Interviewer: The target is kinesin light chain from Rotaria magnacalcarata: MLNKCLETQKRSLPDDHPSLVATYSHITLGLSKLHRYSEAFDIGMKALDIATKQLGDEHEQTCYLRAMLKLIADQMELH

The starting binder is a nanobody: DVQLVESGGGLVQPGGSLRLSCAASESSVTLNEVAWYRQGPGEQRELVAVILSRGRTKYADSVKGRFTISRDNAKNMVYLLMSNLRPEDTAVYYCNRLPGGPWGQGTQVTVSS

Predicted complex (target, then binder):
Amino acid sequence: MLNKCLETQKRSLPDDHPSLVATYSHITLGLSKLHRYSEAFDIGMKALDIATKQLGDEHEQTCYLRAMLKLIADQMELH
Amino acid sequence: DVQLVESGGGLVQPGGSLRLSCAASESSVTLNEVAWYRQGPGEQRELVAVILSRGRTKYADSVKGRFTISRDNAKNMVYLLMSNLRPEDTAVYYCNRLPGGPWGQGTQVTVSS
């Protein structure tokens, strides 16, 4: 169970039909690429909340967001 | 994988306070980055609060200003102090390491008159 979430890694979200999860995930990634990690974490938490409610706790996208939050947290602690 | 153990839940009246505790099942495991989650009746599990390895904290909008996550390094414990509790805070509360590990049994918090 846990390993499935960790293995969901950095797969791109679909962009051909905008959704709230996809939008917030895109913003999260964009902020992270701009080194705005605290803002990225905040938006990532919103994305995770929406993904959990819409898709479920164990859905592939929800697991991806948890992993992304960990990566952002590591960057925050480095900078 | 190390499972964390939640405690401190109970029945409390609206407006009350409660402190939850989170401990590792093994003393060799240091609680550096810990998140609290909750799952209300019929709800999915949601992230509530996070404490990072250098002590920075983050909160869900629904609990900002009312909940405080903290860590006691000497005791290797993480806490969630919940104040001004509302019926909507009724849930099973879980702690877990970032990005996650096995879920524990959780601790029930019930806010009811």
């Amino acid at each position: 169970m846990l390993n499935k979430c960790l293995e969901t890694q950095k797969r791109s979200l679909p962009d051909d039909h905008p959704s709230l999860v996809a939008t917030y995930s895109h913003i999260t990634l964009g902020l992270s690429k701009l080194h705005r990690y605290s803002e990225a974490f905040d938006i990532g938490m919103k994305a995770l909340d929406i993904a959990t409610k819409q898709l479920g706790d164990e859905h592939e996208q929800t697991c991806y967001l948890r992993a992304m939050l960990k990566l952002i947290a590591d960057q925050m602690e480095l900078h | 994988d190390v499972q964390l153990v939640e405690s401190g839940g109970g029945l409390v009246q609206p407006g009350g306070s409660l402190r939850l505790s989170c401990a590792a099942s093994e003393s060799s495991v240091t609680l550096n980055e810990v998140a609290w989650y909750r799952q209300g009746p019929g709800e999915q599990r949601e992230l509530v609060a996070v404490i990072l390895s250098r002590g920075r904290t983050k909160y869900a909008d629904s609990v900002k200003g009312r909940f405080t996550i903290s860590r006691d390094n000497a005791k290797n414990m993480v806490y969630l102090l919940m104040s001004n509790l509302r019926p909507e805070d009724t849930a099973v509360y879980y702690c877990n390491r970032l990005p996650g590990g096995p879920w524990g049994q959780g601790t029930q918090v019930t806010v009811s008159s």

Where do they meet?

Designer: On a mostly helical surface. All structures and outcomes here are computed predictions, not measurements. Numbering is sequential along each chain, not an antibody scheme. The target offers hydrophobic F41, M45, L48 and M76 alongside charged D42, K70, D74 and E77. The binder engages it through its framework and all three CDR loops. Each trial modifies the incumbent, the best design so far.

Interviewer: Which way would K58V with P99Y move predicted binding?

Designer: Sharply downward. Binder K58 in CDR2 hydrogen-bonds to target S38 and salt-bridges D42, while P99 in CDR3 rests against target K70. Valine cannot make those bonds, but the variant has no reliable placement, and either replacement could be responsible.

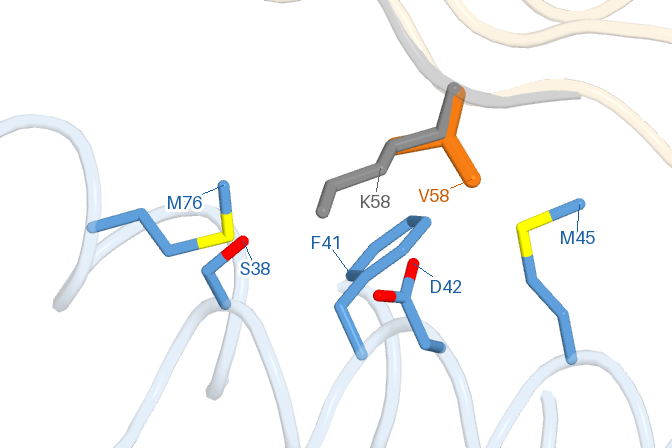
K58V overlaid on the earlier pose, with the old side chain gray, the new orange, and target S38, F41 and D42 blue. The close-ups each come from a single predicted structure, whose polar contacts are dashed; the text follows the consensus of the predictions, so the two can differ.

Interviewer: Would L52Y with R56V make binding worse or better?

Designer: Far worse, the prediction says. In CDR2, L52 lies against target A73, M76 and E77, and binder R56 also covers that methionine. The variant cannot be placed confidently, leaving the cause open.

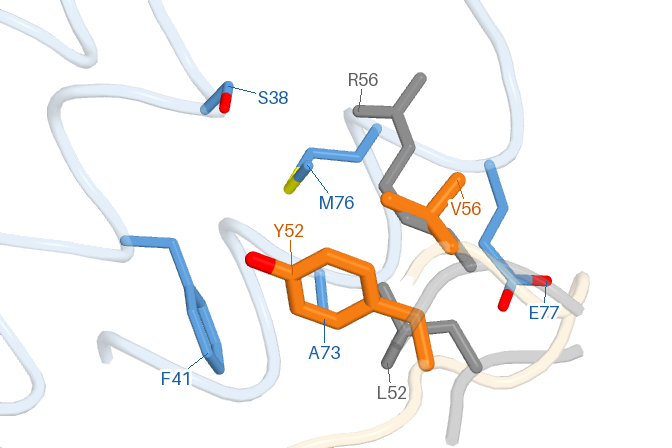
L52Y and R56V near target A73, M76 and E77.

Interviewer: Imagine only K58I and Y59V changed. How would affinity compare?

Designer: Expected affinity is much lower, with no dependable pose. Binder Y59 only grazes target M45, so losing the lysine's polar bonds seems the likelier cause, though it isn't isolated.

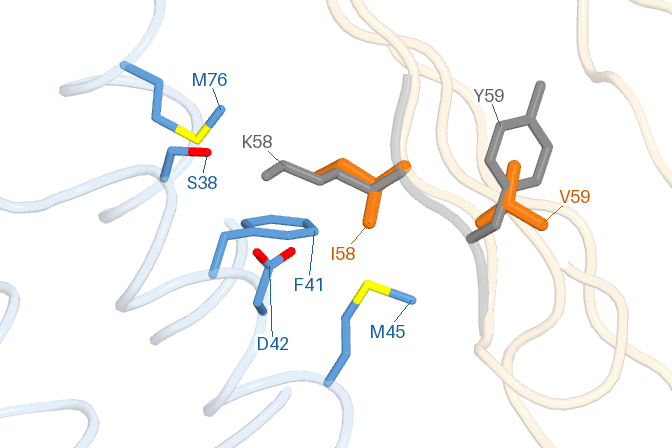
K58I and Y59V overlaid on the earlier pose, near target S38, D42 and M45.

Interviewer: What consequence does R56F have?

Designer: Essentially none for predicted binding, so the starting design stays. Phenylalanine leans on target M76 as arginine does, suggesting that this contact needs no positive charge.

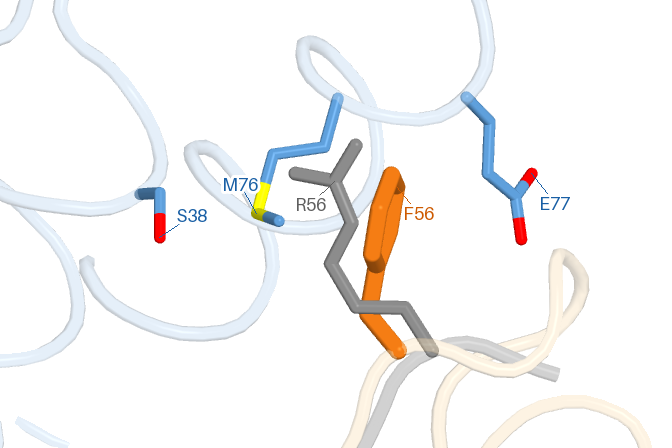
R56F beside target M76.

Interviewer: Does E33Q with K58R reduce binding?

Designer: No, predicted binding increases, and this becomes the incumbent. In CDR1, E33 salt-bridges target K70 but sits near the like-charged D74. Neutral glutamine instead hydrogen-bonds to target K70, D74 and E77, plausibly relieving repulsion. Binder R58 still engages target S38, F41 and D42, and adds M45. The two replacements' contributions can't be separated.

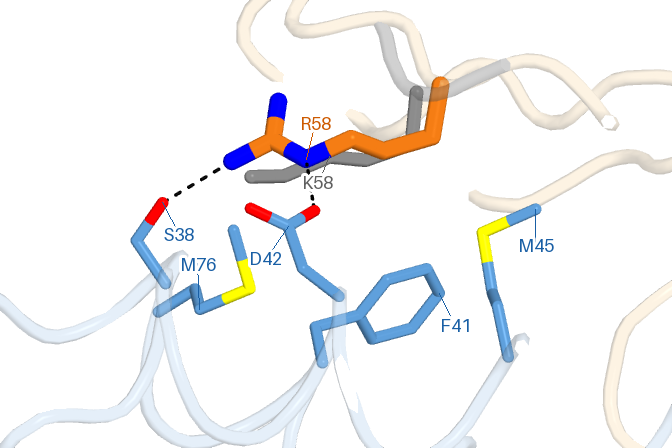
K58R among target S38, F41, D42 and M45.

Interviewer: In what direction, if any, would R58L move binding?

Designer: Steeply downward in the prediction. Leucine keeps contact with target F41 but gives up S38, M45 and the D42 salt bridge. Hydrophobic contact alone appears insufficient here.

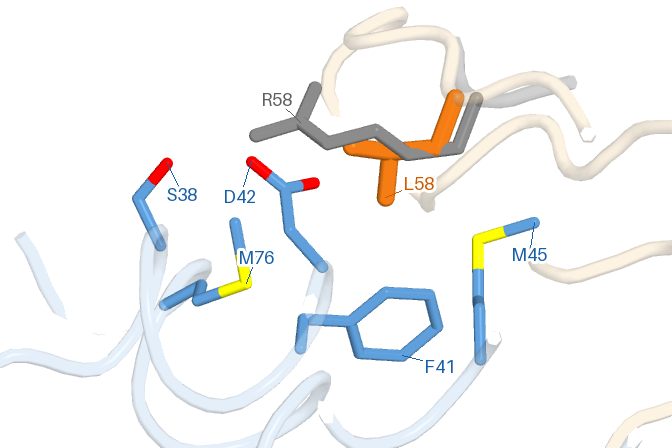
R58L near target S38, F41 and D42.

Interviewer: Hypothetically, is R58I worse or better?

Designer: Much worse, as modelled. Isoleucine reaches target F41 and M76, but cannot replace arginine's bonds to S38 and D42. A second hydrophobic shape failing strengthens the case for those polar bonds.

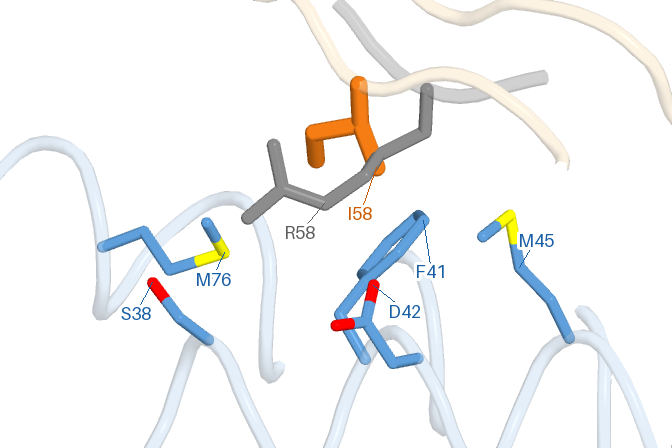
R58I near target F41, D42 and M76.

Interviewer: Suppose the only difference is L52F. How does affinity compare?

Designer: Predicted affinity is lower than the incumbent's. Leucine touches target A73 and M76, and the ring adds F41 and E77. However, binder L98 trades target K70 for F41, and framework R45 stops nestling against target D57. Those losses may outweigh the local gain.

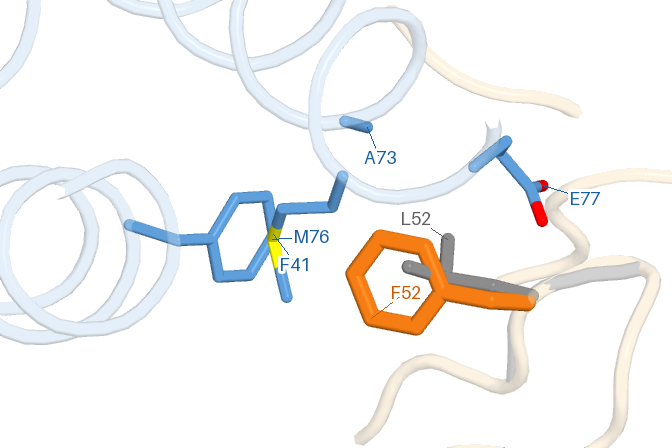
L52F near target F41, A73 and M76, with the old binder overlaid on the new pose.

Interviewer: What does V50M do to binding?

Designer: Computed binding becomes far weaker. V50 in CDR2 sits against target F41. The longer methionine also reaches M76, but the binder shifts and its Q33 loses its hydrogen bonds to target K70, D74 and E77. Room here seems limited.

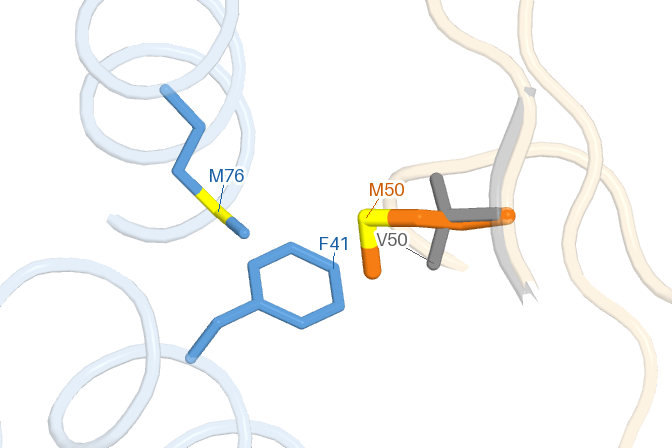
V50M beside target F41 and M76, with the old binder overlaid on the new pose.

Interviewer: Does S53L with R54I reduce binding?

Designer: Yes, greatly, by prediction. Both original CDR2 residues hydrogen-bond to target E77. The hydrophobic pair yields no trustworthy pose, perhaps because it suits that acidic neighbour poorly.

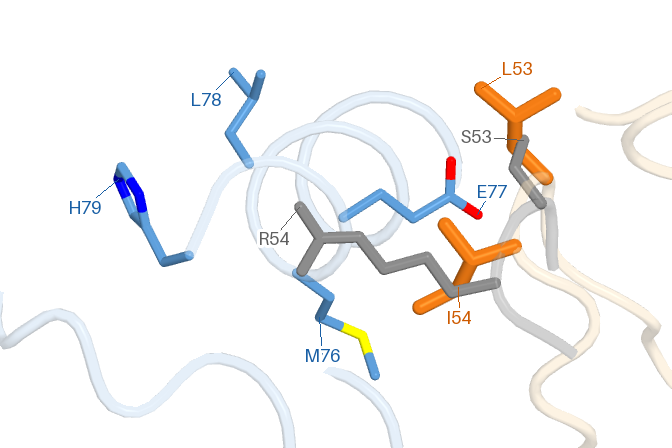
S53L and R54I near target E77, L78 and H79.

Interviewer: Which way would Q33N move binding?

Designer: Downward, as computed. Asparagine keeps the amide but is one carbon shorter. Glutamine's hydrogen bonds give way to faint contact with target K70, A73 and D74, so reach probably matters.

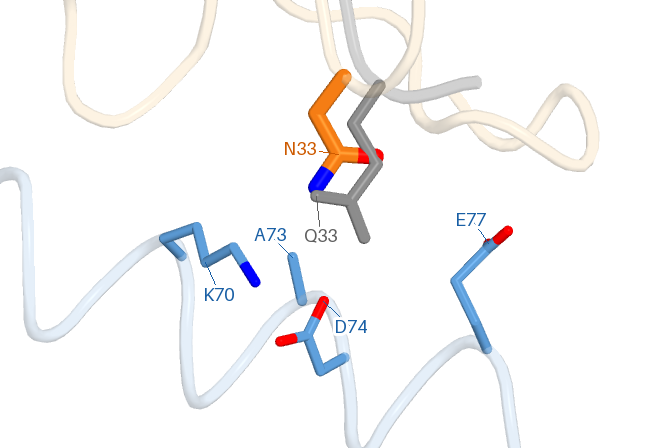
Q33N near target K70, D74 and E77.

Interviewer: Would L98Y make the binder worse or better?

Designer: Far worse in predicted binding. L98 in CDR3 rests against target K70, whereas tyrosine meets F41, M45 and L48. The binder shifts and its Q33 hydrogen bonds disappear, suggesting that the ring is too bulky for the original arrangement.

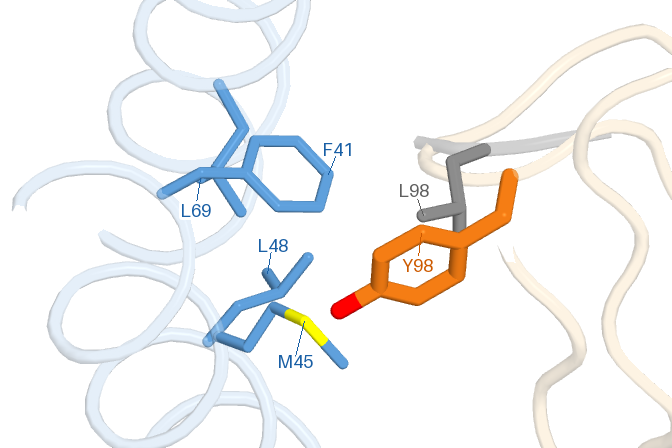
L98Y near target F41, M45 and L48, with the old binder overlaid on the new pose.

Interviewer: Picture the incumbent with R58H and P99G. How would affinity compare?

Designer: Modelled affinity is much lower. Histidine retains target F41 and M45, but loses S38 and meets D42 with a hydrogen bond instead of a salt bridge. Glycine only brushes target R66 and K70, where proline sits snugly. The shorter, mostly neutral histidine is a plausible cause, though not tested alone.

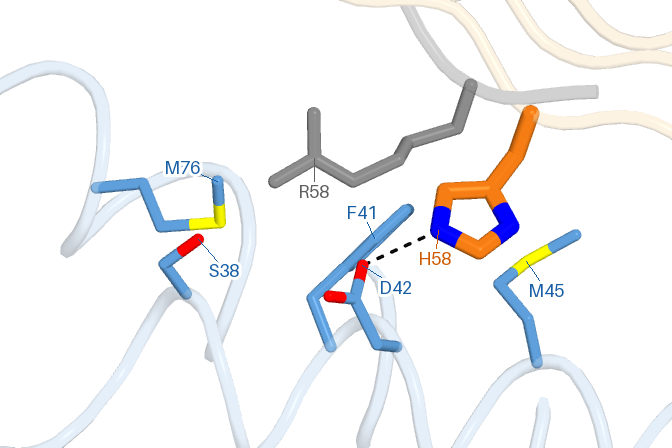
R58H among target S38, F41, D42 and M45.

Interviewer: What follows from L98A?

Designer: Predicted binding becomes far weaker. Alanine removes most of the side chain lying against target K70, and no convincing pose emerges. The position seems to need some hydrophobic bulk.

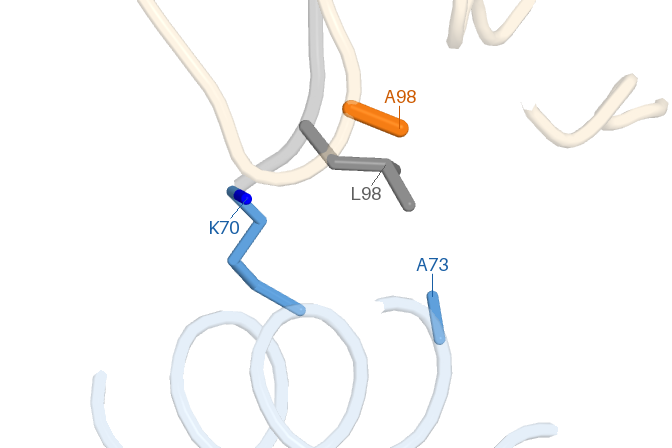
L98A overlaid on the earlier pose, near target K70 and A73.

Interviewer: Does R54K with P99G reduce binding?

Designer: No, it increases predicted binding, and both carry forward. Lysine preserves arginine's hydrogen bonds to target E77, though not its packing. Glycine gives up proline's backbone hydrogen bond to target R66 and most of its contact, while binder L98 gains target F41 and L69. A more flexible loop may let that leucine settle, but neither replacement is isolated.

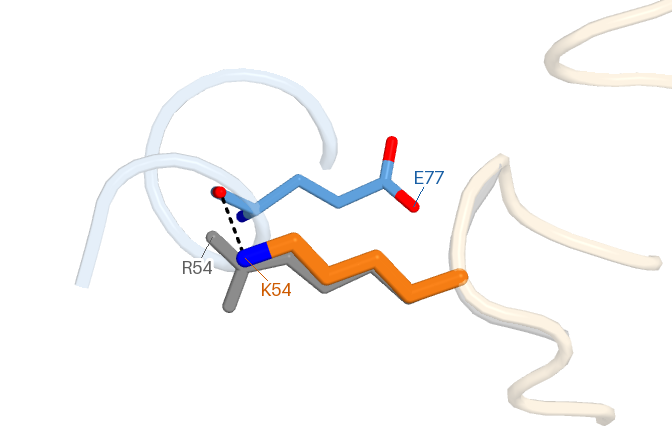
R54K beside target E77, with the old binder overlaid on the new pose.

Interviewer: In what direction would K54S with L98I move binding?

Designer: Downward, by prediction. Serine still hydrogen-bonds to target E77, but binder Q33 and S53 each lose a bond to it. Isoleucine keeps target L69 and K70 but misses F41. Either change could matter.

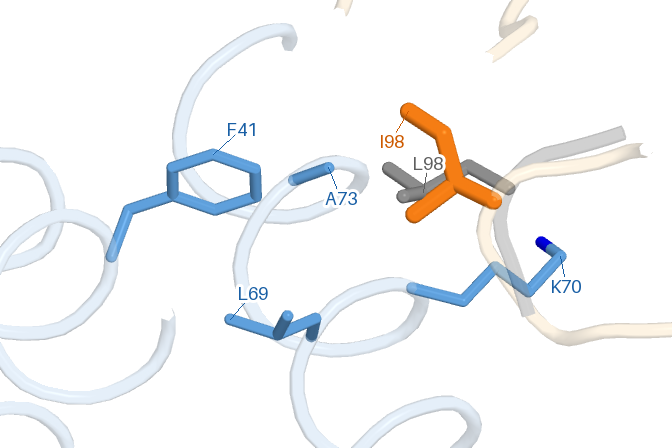
L98I near target F41, L69 and K70.

Interviewer: Would L52F make the present incumbent worse or better?

Designer: Better in predicted binding, so it is kept. The ring again adds target F41 and E77 to leucine's A73 and M76. This time binder L98 keeps target K70, and binder R45 stays against target D57. The background differs only by R54K and P99G, which apparently help accommodate the ring.

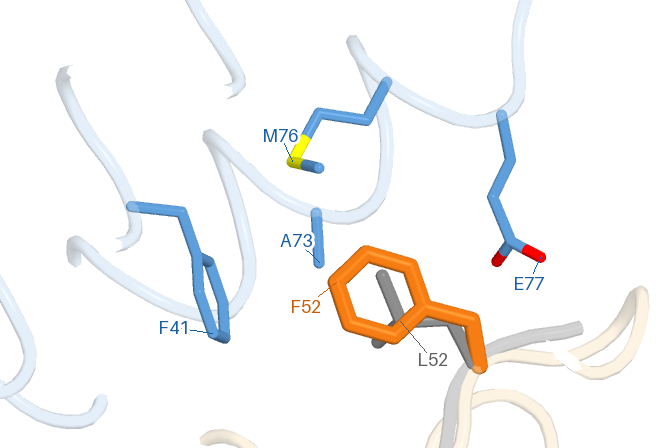
L52F among target F41, A73, M76 and E77.

Interviewer: Which design comes out best?

Designer: The one carrying E33Q, L52F, R54K, K58R and P99G, predicted to bind far better than the start: DVQLVESGGGLVQPGGSLRLSCAASESSVTLNQVAWYRQGPGEQRELVAVIFSKGRTRYADSVKGRFTISRDNAKNMVYLLMSNLRPEDTAVYYCNRLGGGPWGQGTQVTVSS

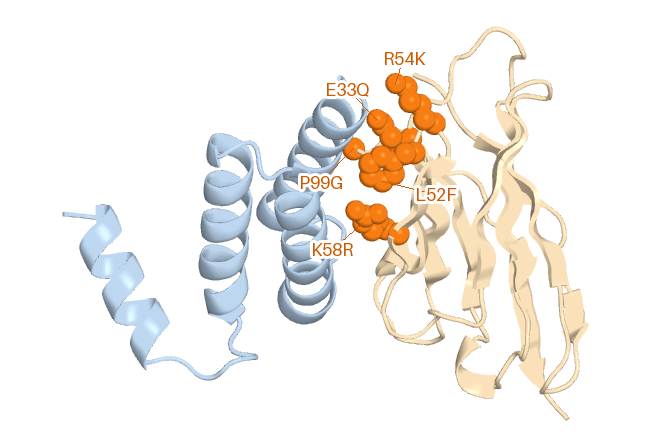
The final complex, with the target pale blue, the binder pale orange and side chains differing from the start as orange spheres.

Interviewer: What does this target want from a binder?

Designer: The predictions favor fitted hydrophobic contacts flanked by polar anchors. Binder position 58 suits a long, positive side chain reaching target S38 and D42. Position 33 suits glutamine, long enough to bond with target K70, D74 and E77, and positions 53 and 54 suit polar residues beside that glutamate. Around target F41, the favored binder residues are a compact V50, a medium-sized L98 and F52, the last only in the design with K54 and G99. Binder position 56 tolerates phenylalanine. Framework Q44 and R45 hold target D57, and framework L47 covers target M45 and L48, though none of the three is varied.

The predictions argue against hydrophobic replacements at the binder's polar anchors, shortening position 33, lengthening 50, or making 98 much larger or smaller. They also warn against gaining a local contact at the expense of the surrounding ones.